# Nanobody design against an LpdD-like chaperone-like domain

A glutamate on a helix, lying where the nanobody's CDR1 and CDR3 loops meet, marks this site on the LpdD-like chaperone-like domain-containing protein from Lactobacillales. All structures and binding effects described here are computed, and none has been measured in a laboratory.

Target sequence: MATFEVTEYGYSIQVQVDYIGADLFIQLTGGSHPHIGTVTTYCKENADKQVVRFPSHSGRFHKDDVLADVLLEEIAELLPQNCVITSGVHVDGISKEQIAGAFEMTKELASKIGTWLKIEKSPISHPKYQTIN

Starting nanobody: QVQLQESGGGLVQAGGSLRLSCTTSGRTKFTKRVSWFRQAPGEEREFVGAIRVKDGSTYYADSVKGRFTISRDNAKNTFYLQMNSLKTEDTAVYYCAASNSATVIEADWIRYWGQGTQVTVSS

The two are predicted to dock like this:
Amino acid sequence: MATFEVTEYGYSIQVQVDYIGADLFIQLTGGSHPHIGTVTTYCKENADKQVVRFPSHSGRFHKDDVLADVLLEEIAELLPQNCVITSGVHVDGISKEQIAGAFEMTKELASKIGTWLKIEKSPISHPKYQTIN
Amino acid sequence: QVQLQESGGGLVQAGGSLRLSCTTSGRTKFTKRVSWFRQAPGEEREFVGAIRVKDGSTYYADSVKGRFTISRDNAKNTFYLQMNSLKTEDTAVYYCAASNSATVIEADWIRYWGQGTQVTVSS
């Protein structure tokens, strides 16, 4: 498990990264009210990405997958297998500068994850699965 | 890491037509949507329309429905905005933008933008 955090533009964004076997579980949170707004899944074998969005309090769907996409774009080539990213970043009255800052901070976090993945490689080279039907 | 370049802007009379092009390059494997926006002087960028890369489905702002059509050429990584029945209020700088999200259309949450091409519709 690793945790990285960046603080700029008056708020923080954090990632927690865990191996589950050869797969990666990432929690991206930030601002005053960390939460789960979206879940992004990625299968490296076929490059398939899917997103689930939860409704907000206003009934609109969360847009937190945009920041999860920043992480995935930077680390996808380093992934050994599947990845799940939960994302929930909330800043009250977020400004245009803070939105641009979210992209910058998330890209910096992605760089830290990438470095960590190169050092802390999973010991499992290739998981084996039973064929089902 | 996605680069976008618009072309095809210019001067056209009201009622006329113009086709804009957007060429994409770089790390395009994660691109899920290409959108067109426009910006008149002193105004915020306005959504025009978008195309989903996966299935080619399109959607448009109400102000341009029935007049504008978005299409693509997969072999060239090029997306087109066909603008018909142009009005003077269509005068703006037109931008193409790329997103790794298939659904988010708000300009402030879109990472990759072209430099824009000017469209001027004279009366």

Numbering is sequential along each chain, with no antibody scheme. Target residues are always identified as such, and all others belong to the nanobody. The glutamate is target E73. In the starting model, CDR1 rests beside it, while CDR3 reaches across a charged surface to a hydrophobic patch around target I99 and F103. Each design is made from, and compared with, the baseline, meaning the best design so far.

Design 1. It would seem that F30→D + E106→G leaves predicted affinity for the target far lower. In the baseline, F30 of CDR1 lies against target Y42, E73 and A76, and E106 of CDR3 forms a salt bridge with target K63. The variant cannot be placed reliably. Aspartate probably brings an unwelcome negative charge near target E73, while glycine gives up the ion pair.

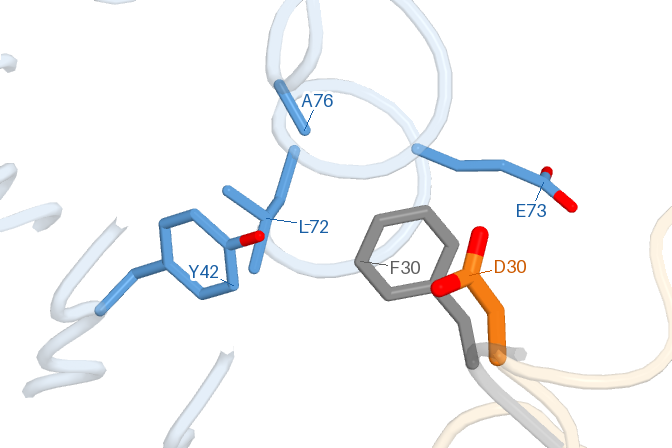
F30→D near target Y42, L72, E73 and A76, with the old side chain gray, the new one orange and target residues blue. Each close-up shows one of several predicted models, with close polar atoms joined by dashes; the text follows the consensus of the predictions, so the two can differ.

Design 2. The R27→Y + S101→G pair of mutations compromises predicted affinity. Beforehand, R27 of CDR1 hydrogen-bonds to the backbone of target E73, and S101 of CDR3 to target R53 and D65. No dependable pose emerges afterwards. Glycine lacks serine's hydroxyl and may loosen the loop, though the tyrosine could also contribute.

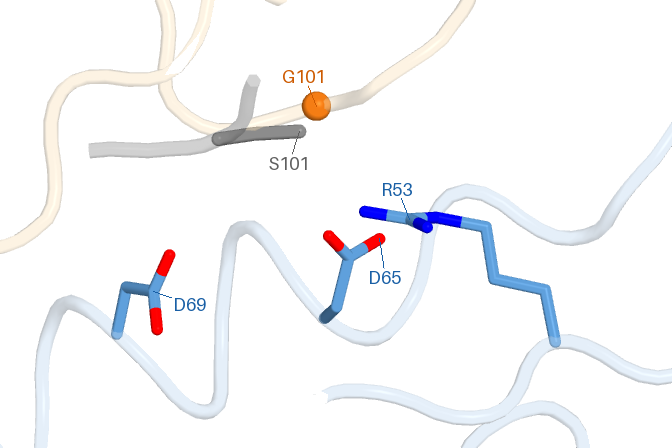
S101→G beside target R53, D65 and D69.

Design 3. Here R27→N + N100→D is examined. Modelled binding is essentially unaffected, and the baseline stays. N27 loses arginine's bond to the target E73 backbone. In CDR3, N100 has a backbone hydrogen bond with target K49 and rests on target D69, whereas D100 forms a salt bridge with that lysine but puts like charge near the aspartate. K29 also loses its salt bridge to target E77, so gains and losses may cancel.

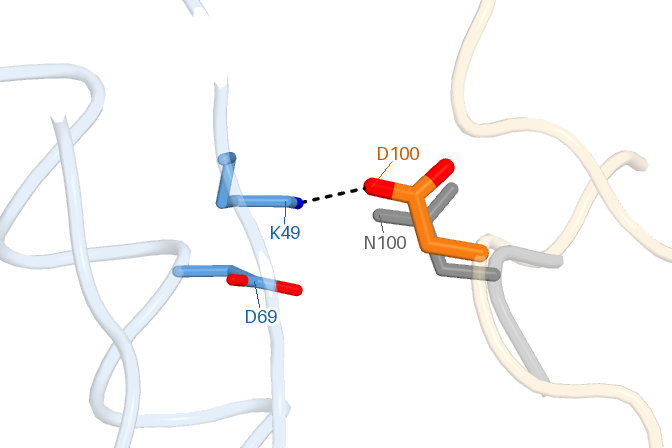
N100→D with target K49 and D69.

Design 4. Taken as a whole, the S101→Y + W109→F variant is predicted to bind far less tightly than the baseline. W109 of CDR3 normally fits among target V66, I94, I99 and F103. With no trustworthy new pose, one can only infer that phenylalanine covers less of this patch, or that tyrosine is too bulky for serine's place by target R53 and D65.

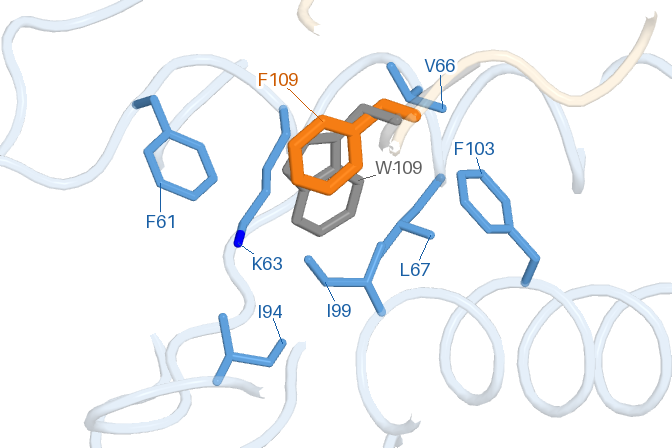
W109→F among target V66, I94, I99 and F103.

Design 5. Under N100→S + D108→G, computed binding is far worse. N100 contacts target K49 and D69 in the baseline, and D108 of CDR3 leans on target K96 and I99. The variant's placement is uncertain. Both mutations shorten a contacting residue, and glycine may also unsettle the neighbouring W109.

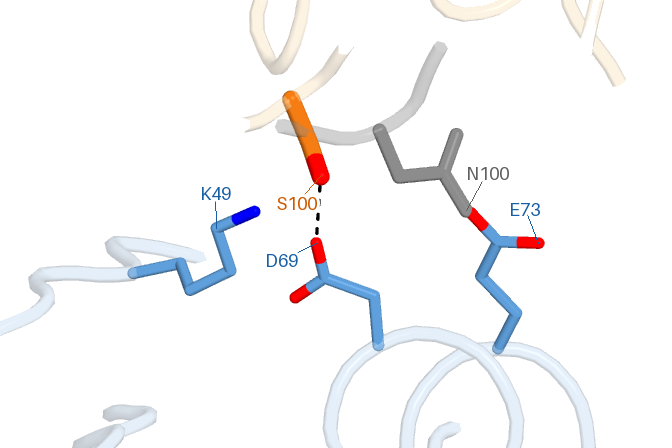
N100→S near target K49, D69 and E73.

Design 6. What N100→I + S101→G produces is far weaker predicted binding. These adjacent residues face the charged stretch formed by target K49, R53, D65 and D69. The model finds no convincing arrangement for the variant, plausibly because neither new side chain offers that surface a hydrogen bond.

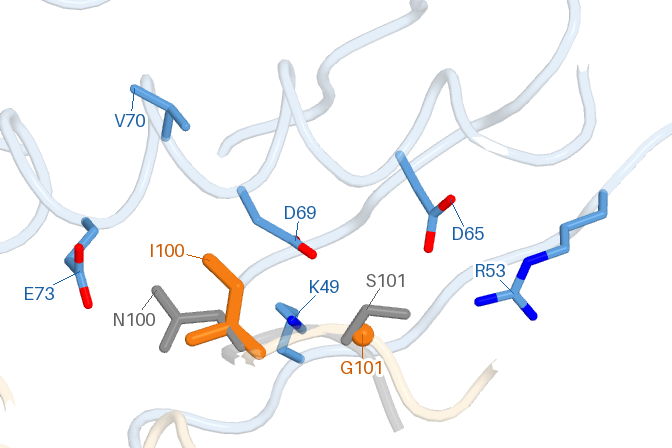
N100→I + S101→G facing target K49, R53, D65 and D69.

Design 7. It would seem that F30→D + T103→V leaves expected affinity much lower. T103 of CDR3 touches and hydrogen-bonds to target R53, and valine keeps its shape without the hydroxyl. Aspartate again removes the ring lying on target Y42 and A76. The new contacts are unresolved, and although the parallel with design 1 casts suspicion on F30→D, neither design isolates it.

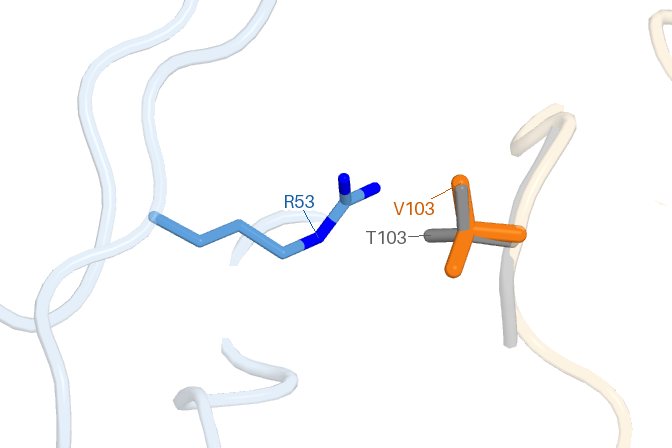
T103→V next to target R53.

Design 8. The T103→H + W109→Y combination boosts predicted affinity and becomes the baseline. H103 stays against target R53 but hydrogen-bonds to target D65 instead, while S101 loses its bonds to both. Y109 keeps tryptophan's contact with target I99 and F103, exchanging target V66 and I94 for target K63. Histidine's longer reach may suit this charged spot, with tyrosine preserving an aromatic face on the patch.

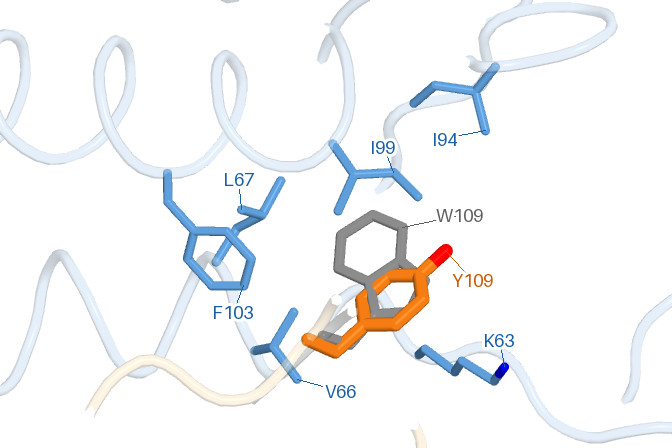
W109→Y among target K63, V66, I94, I99 and F103.

Design 9. Here Y109→S + R111→V is examined. Predicted binding is greatly diminished. In the baseline, Y109 covers target K63, I99 and F103, while R111 of CDR3 lies along target V70 and F103 and pairs with target E73. No reliable pose results. The short replacements probably leave the hydrophobic patch bare, outweighing any relief of repulsion between R111 and target K107.

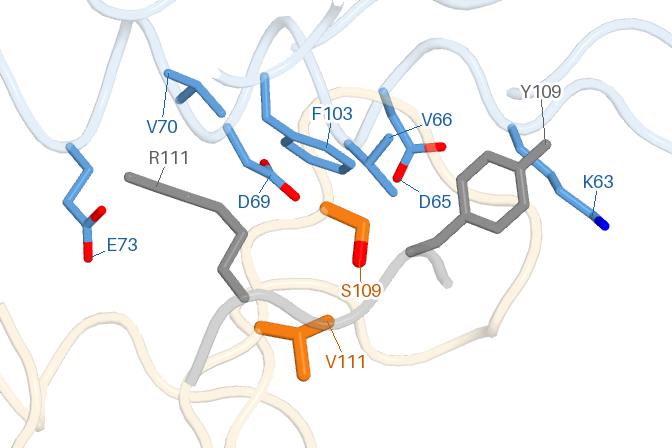
Y109→S + R111→V near target K63, V70, E73 and F103.

Design 10. The K29→I + F30→T variant is expected to bind far less tightly than the baseline. There, K29 of CDR1 forms a salt bridge with target E77, and F30 sits on target L72, E73 and A76. The variant has no well-defined position. Losing the charge and the ring together may release CDR1 from this helix.

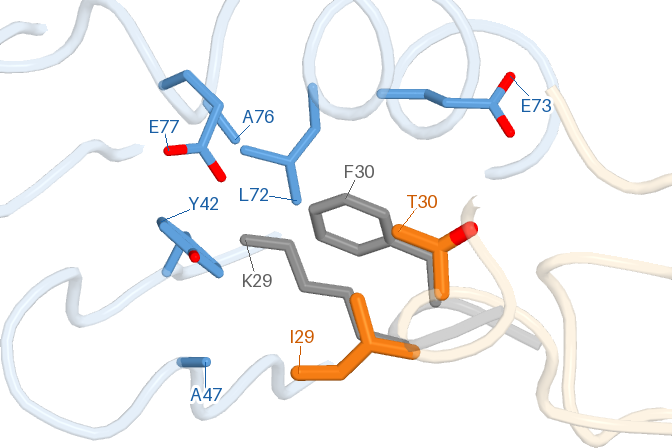
K29→I + F30→T by target Y42, L72, E73, A76 and E77.

Design 11. Under K32→E + Y112→K, modelled binding is better, and both mutations are carried forward. K32 of CDR1 only grazes target K49, a like charge, whereas E32 forms a salt bridge with it. In CDR3, K112 replaces tyrosine's hydrogen bond and packing at target E73 with a salt bridge. K29 also gains a bond to target Y42, while framework Q1 lets go of target E73 and E74. Better charge matching is the likely reason, though neither mutation is tested alone.

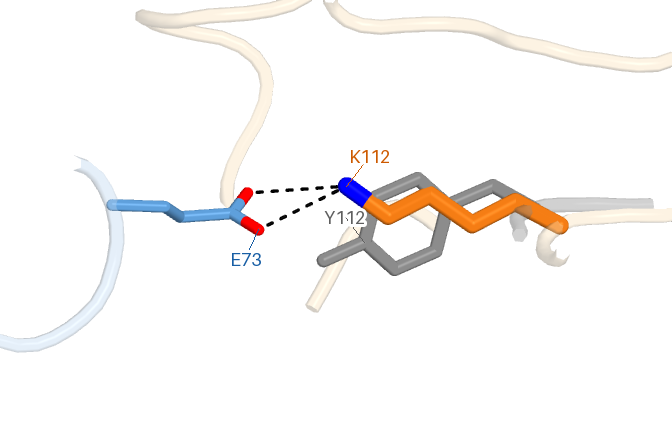
Y112→K opposite target E73.

Design 12. What N100→H + E106→D produces is much weaker computed binding. Baseline N100 now hydrogen-bonds to target E73 as well as contacting target K49 and D69, and E106 pairs with target K63. The resulting complex is too uncertain to read. Histidine may crowd asparagine's niche, and the shorter aspartate may struggle to reach the lysine.

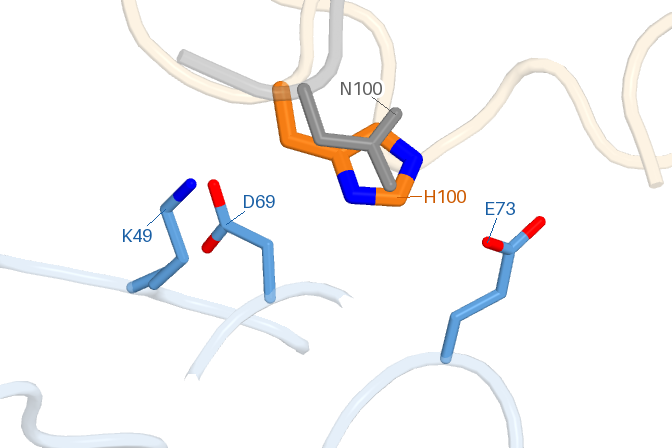
N100→H with target K49, D69 and E73.

Design 13. It would seem that F30→M + V104→E leaves predicted affinity lower. F30 spans target Y42, L72, E73 and A76, but M30 retains only the tyrosine. V104 of CDR3 nestles against target K63 and V66, whereas E104 merely brushes target R53. H103 also loses its bond to target D65 as S101 gains one. Reduced nonpolar packing in both loops probably explains the decline.

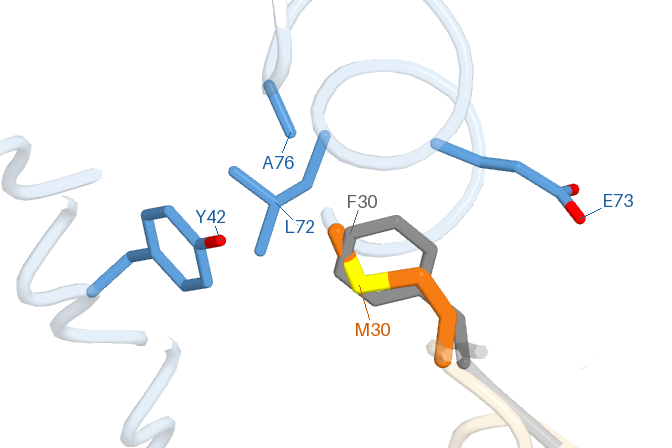
F30→M against target Y42, L72, E73 and A76.

Design 14. The F30→K + V104→F pair severely compromises modelled affinity, and no credible pose remains. Lysine might complement nearby target E73, but it cannot supply the flat face that F30 presents to target Y42, L72 and A76. Phenylalanine may be too large for valine's place by target K63 and V66.

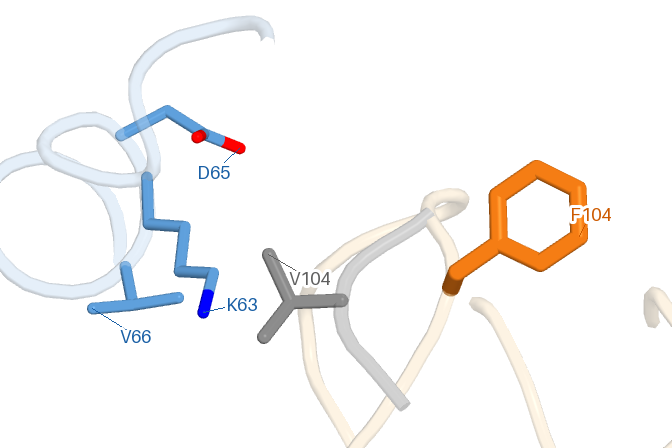
V104→F beside target K63, D65 and V66.

Design 15. Here R33→L + Y109→W is examined. Predicted binding is enhanced, making this the baseline. Position 33 in CDR1 has no stable target contact before or after, and W109 meets target K63, I99 and F103 just as tyrosine does, so contacts at the mutated positions do not explain the gain. Elsewhere, K54 of CDR2 gains a hydrogen bond to the target K49 backbone, and S101 bonds to target D65 and D69. A subtle resettling of the loops is possible.

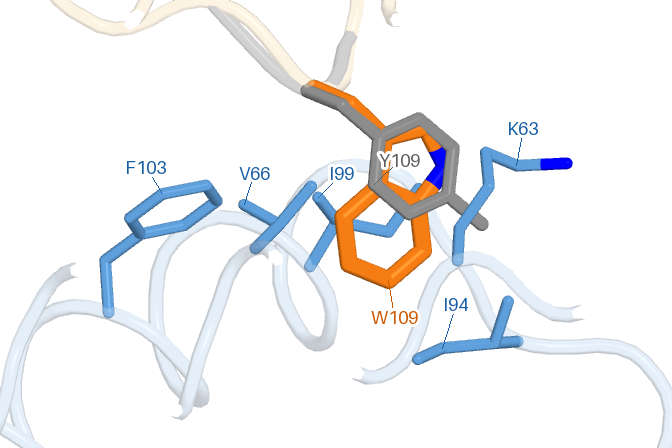
Y109→W among target K63, V66, I94, I99 and F103.

Design 16. The S101→M + R111→F variant is predicted to bind far less tightly than the baseline. S101 hydrogen-bonds to target D65 and, through the backbone, target D69, while R111 rests on target A100 and F103. The variant cannot be positioned with confidence. Methionine is probably too long and nonpolar for serine's site, and a rigid ring may not follow arginine's path.

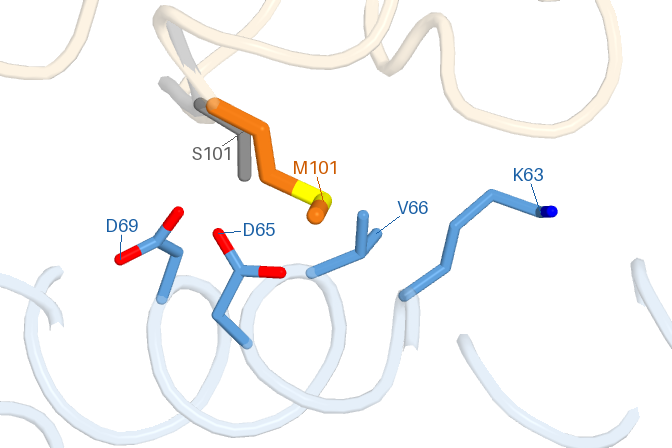
S101→M near target K63, D65, V66 and D69.

Design 17. Under N100→Q + D108→E, expected binding is far worse. Q100 keeps asparagine's contacts with target K49, D69 and E73, and E108 adds target I99 to the existing contact with target K96. Elsewhere, K29 loses its bond to target Y42, F30 leaves target A76, and S101 loses its bond to target D69. The longer side chains may displace the loops, but the contacts do not fully account for so large a drop.

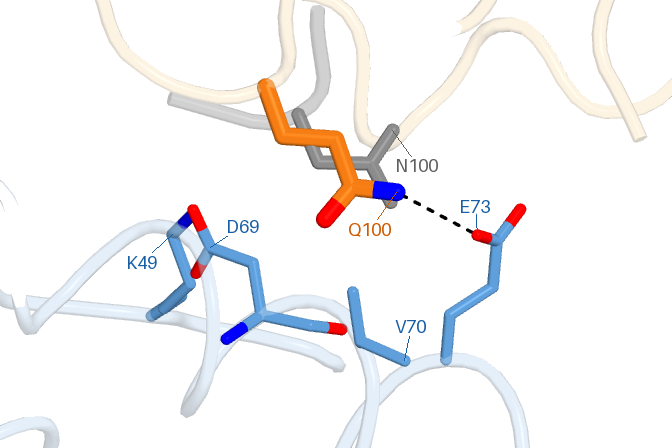
N100→Q with target K49, D69, V70 and E73.

Design 18. What F30→N + R111→H produces is far weaker predicted binding. N30 touches target K49 in place of phenylalanine's seat on target Y42, L72, E73 and A76. H111 keeps target F103 but loses target A100. R27 and K29 lose hydrogen bonds and E32 its salt bridge, suggesting that the ring at position 30 helps hold the rest of CDR1 in place.

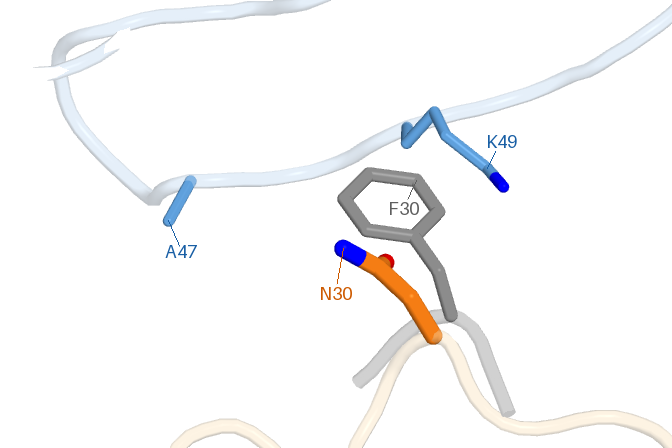
F30→N near target A47 and K49.

The best overall is design 15, which carries K32→E + R33→L + T103→H + Y112→K, with position 109 back at the original tryptophan. It is predicted to bind far better than the starting nanobody, and its interface is modelled with confidence.

Final nanobody: QVQLQESGGGLVQAGGSLRLSCTTSGRTKFTELVSWFRQAPGEEREFVGAIRVKDGSTYYADSVKGRFTISRDNAKNTFYLQMNSLKTEDTAVYYCAASNSAHVIEADWIRKWGQGTQVTVSS

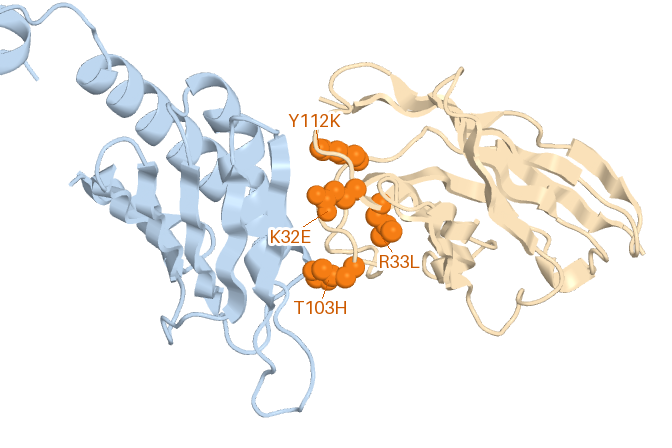
The whole final complex, with the target pale blue, the nanobody pale orange and side chains that differ from the start as orange spheres.

The predictions favor two aromatic anchors with a polar stretch between them, although paired mutations make each positional preference an inference. Phenylalanine suits position 30, against target Y42, L72, E73 and A76. Tryptophan or tyrosine suits position 109, against target I99 and F103, with R111 alongside. Between the anchors, the models prefer a compact N100 (aspartate appears tolerated), a small polar S101, histidine at 103 by target R53 and D65, and valine at 104 by target V66.

They also favor matched charges: K29 with target E77, E32 with target K49, framework E44 with target K96, E106 with target K63, and K112 with target E73. The changes to avoid, on these predictions, are removing the ring at 30 or 109, replacing R111, putting glycine at CDR3 contact positions, and enlarging 100, 101 or 104. Even mutations that keep a side chain's chemistry while altering its length deserve caution in this CDR3.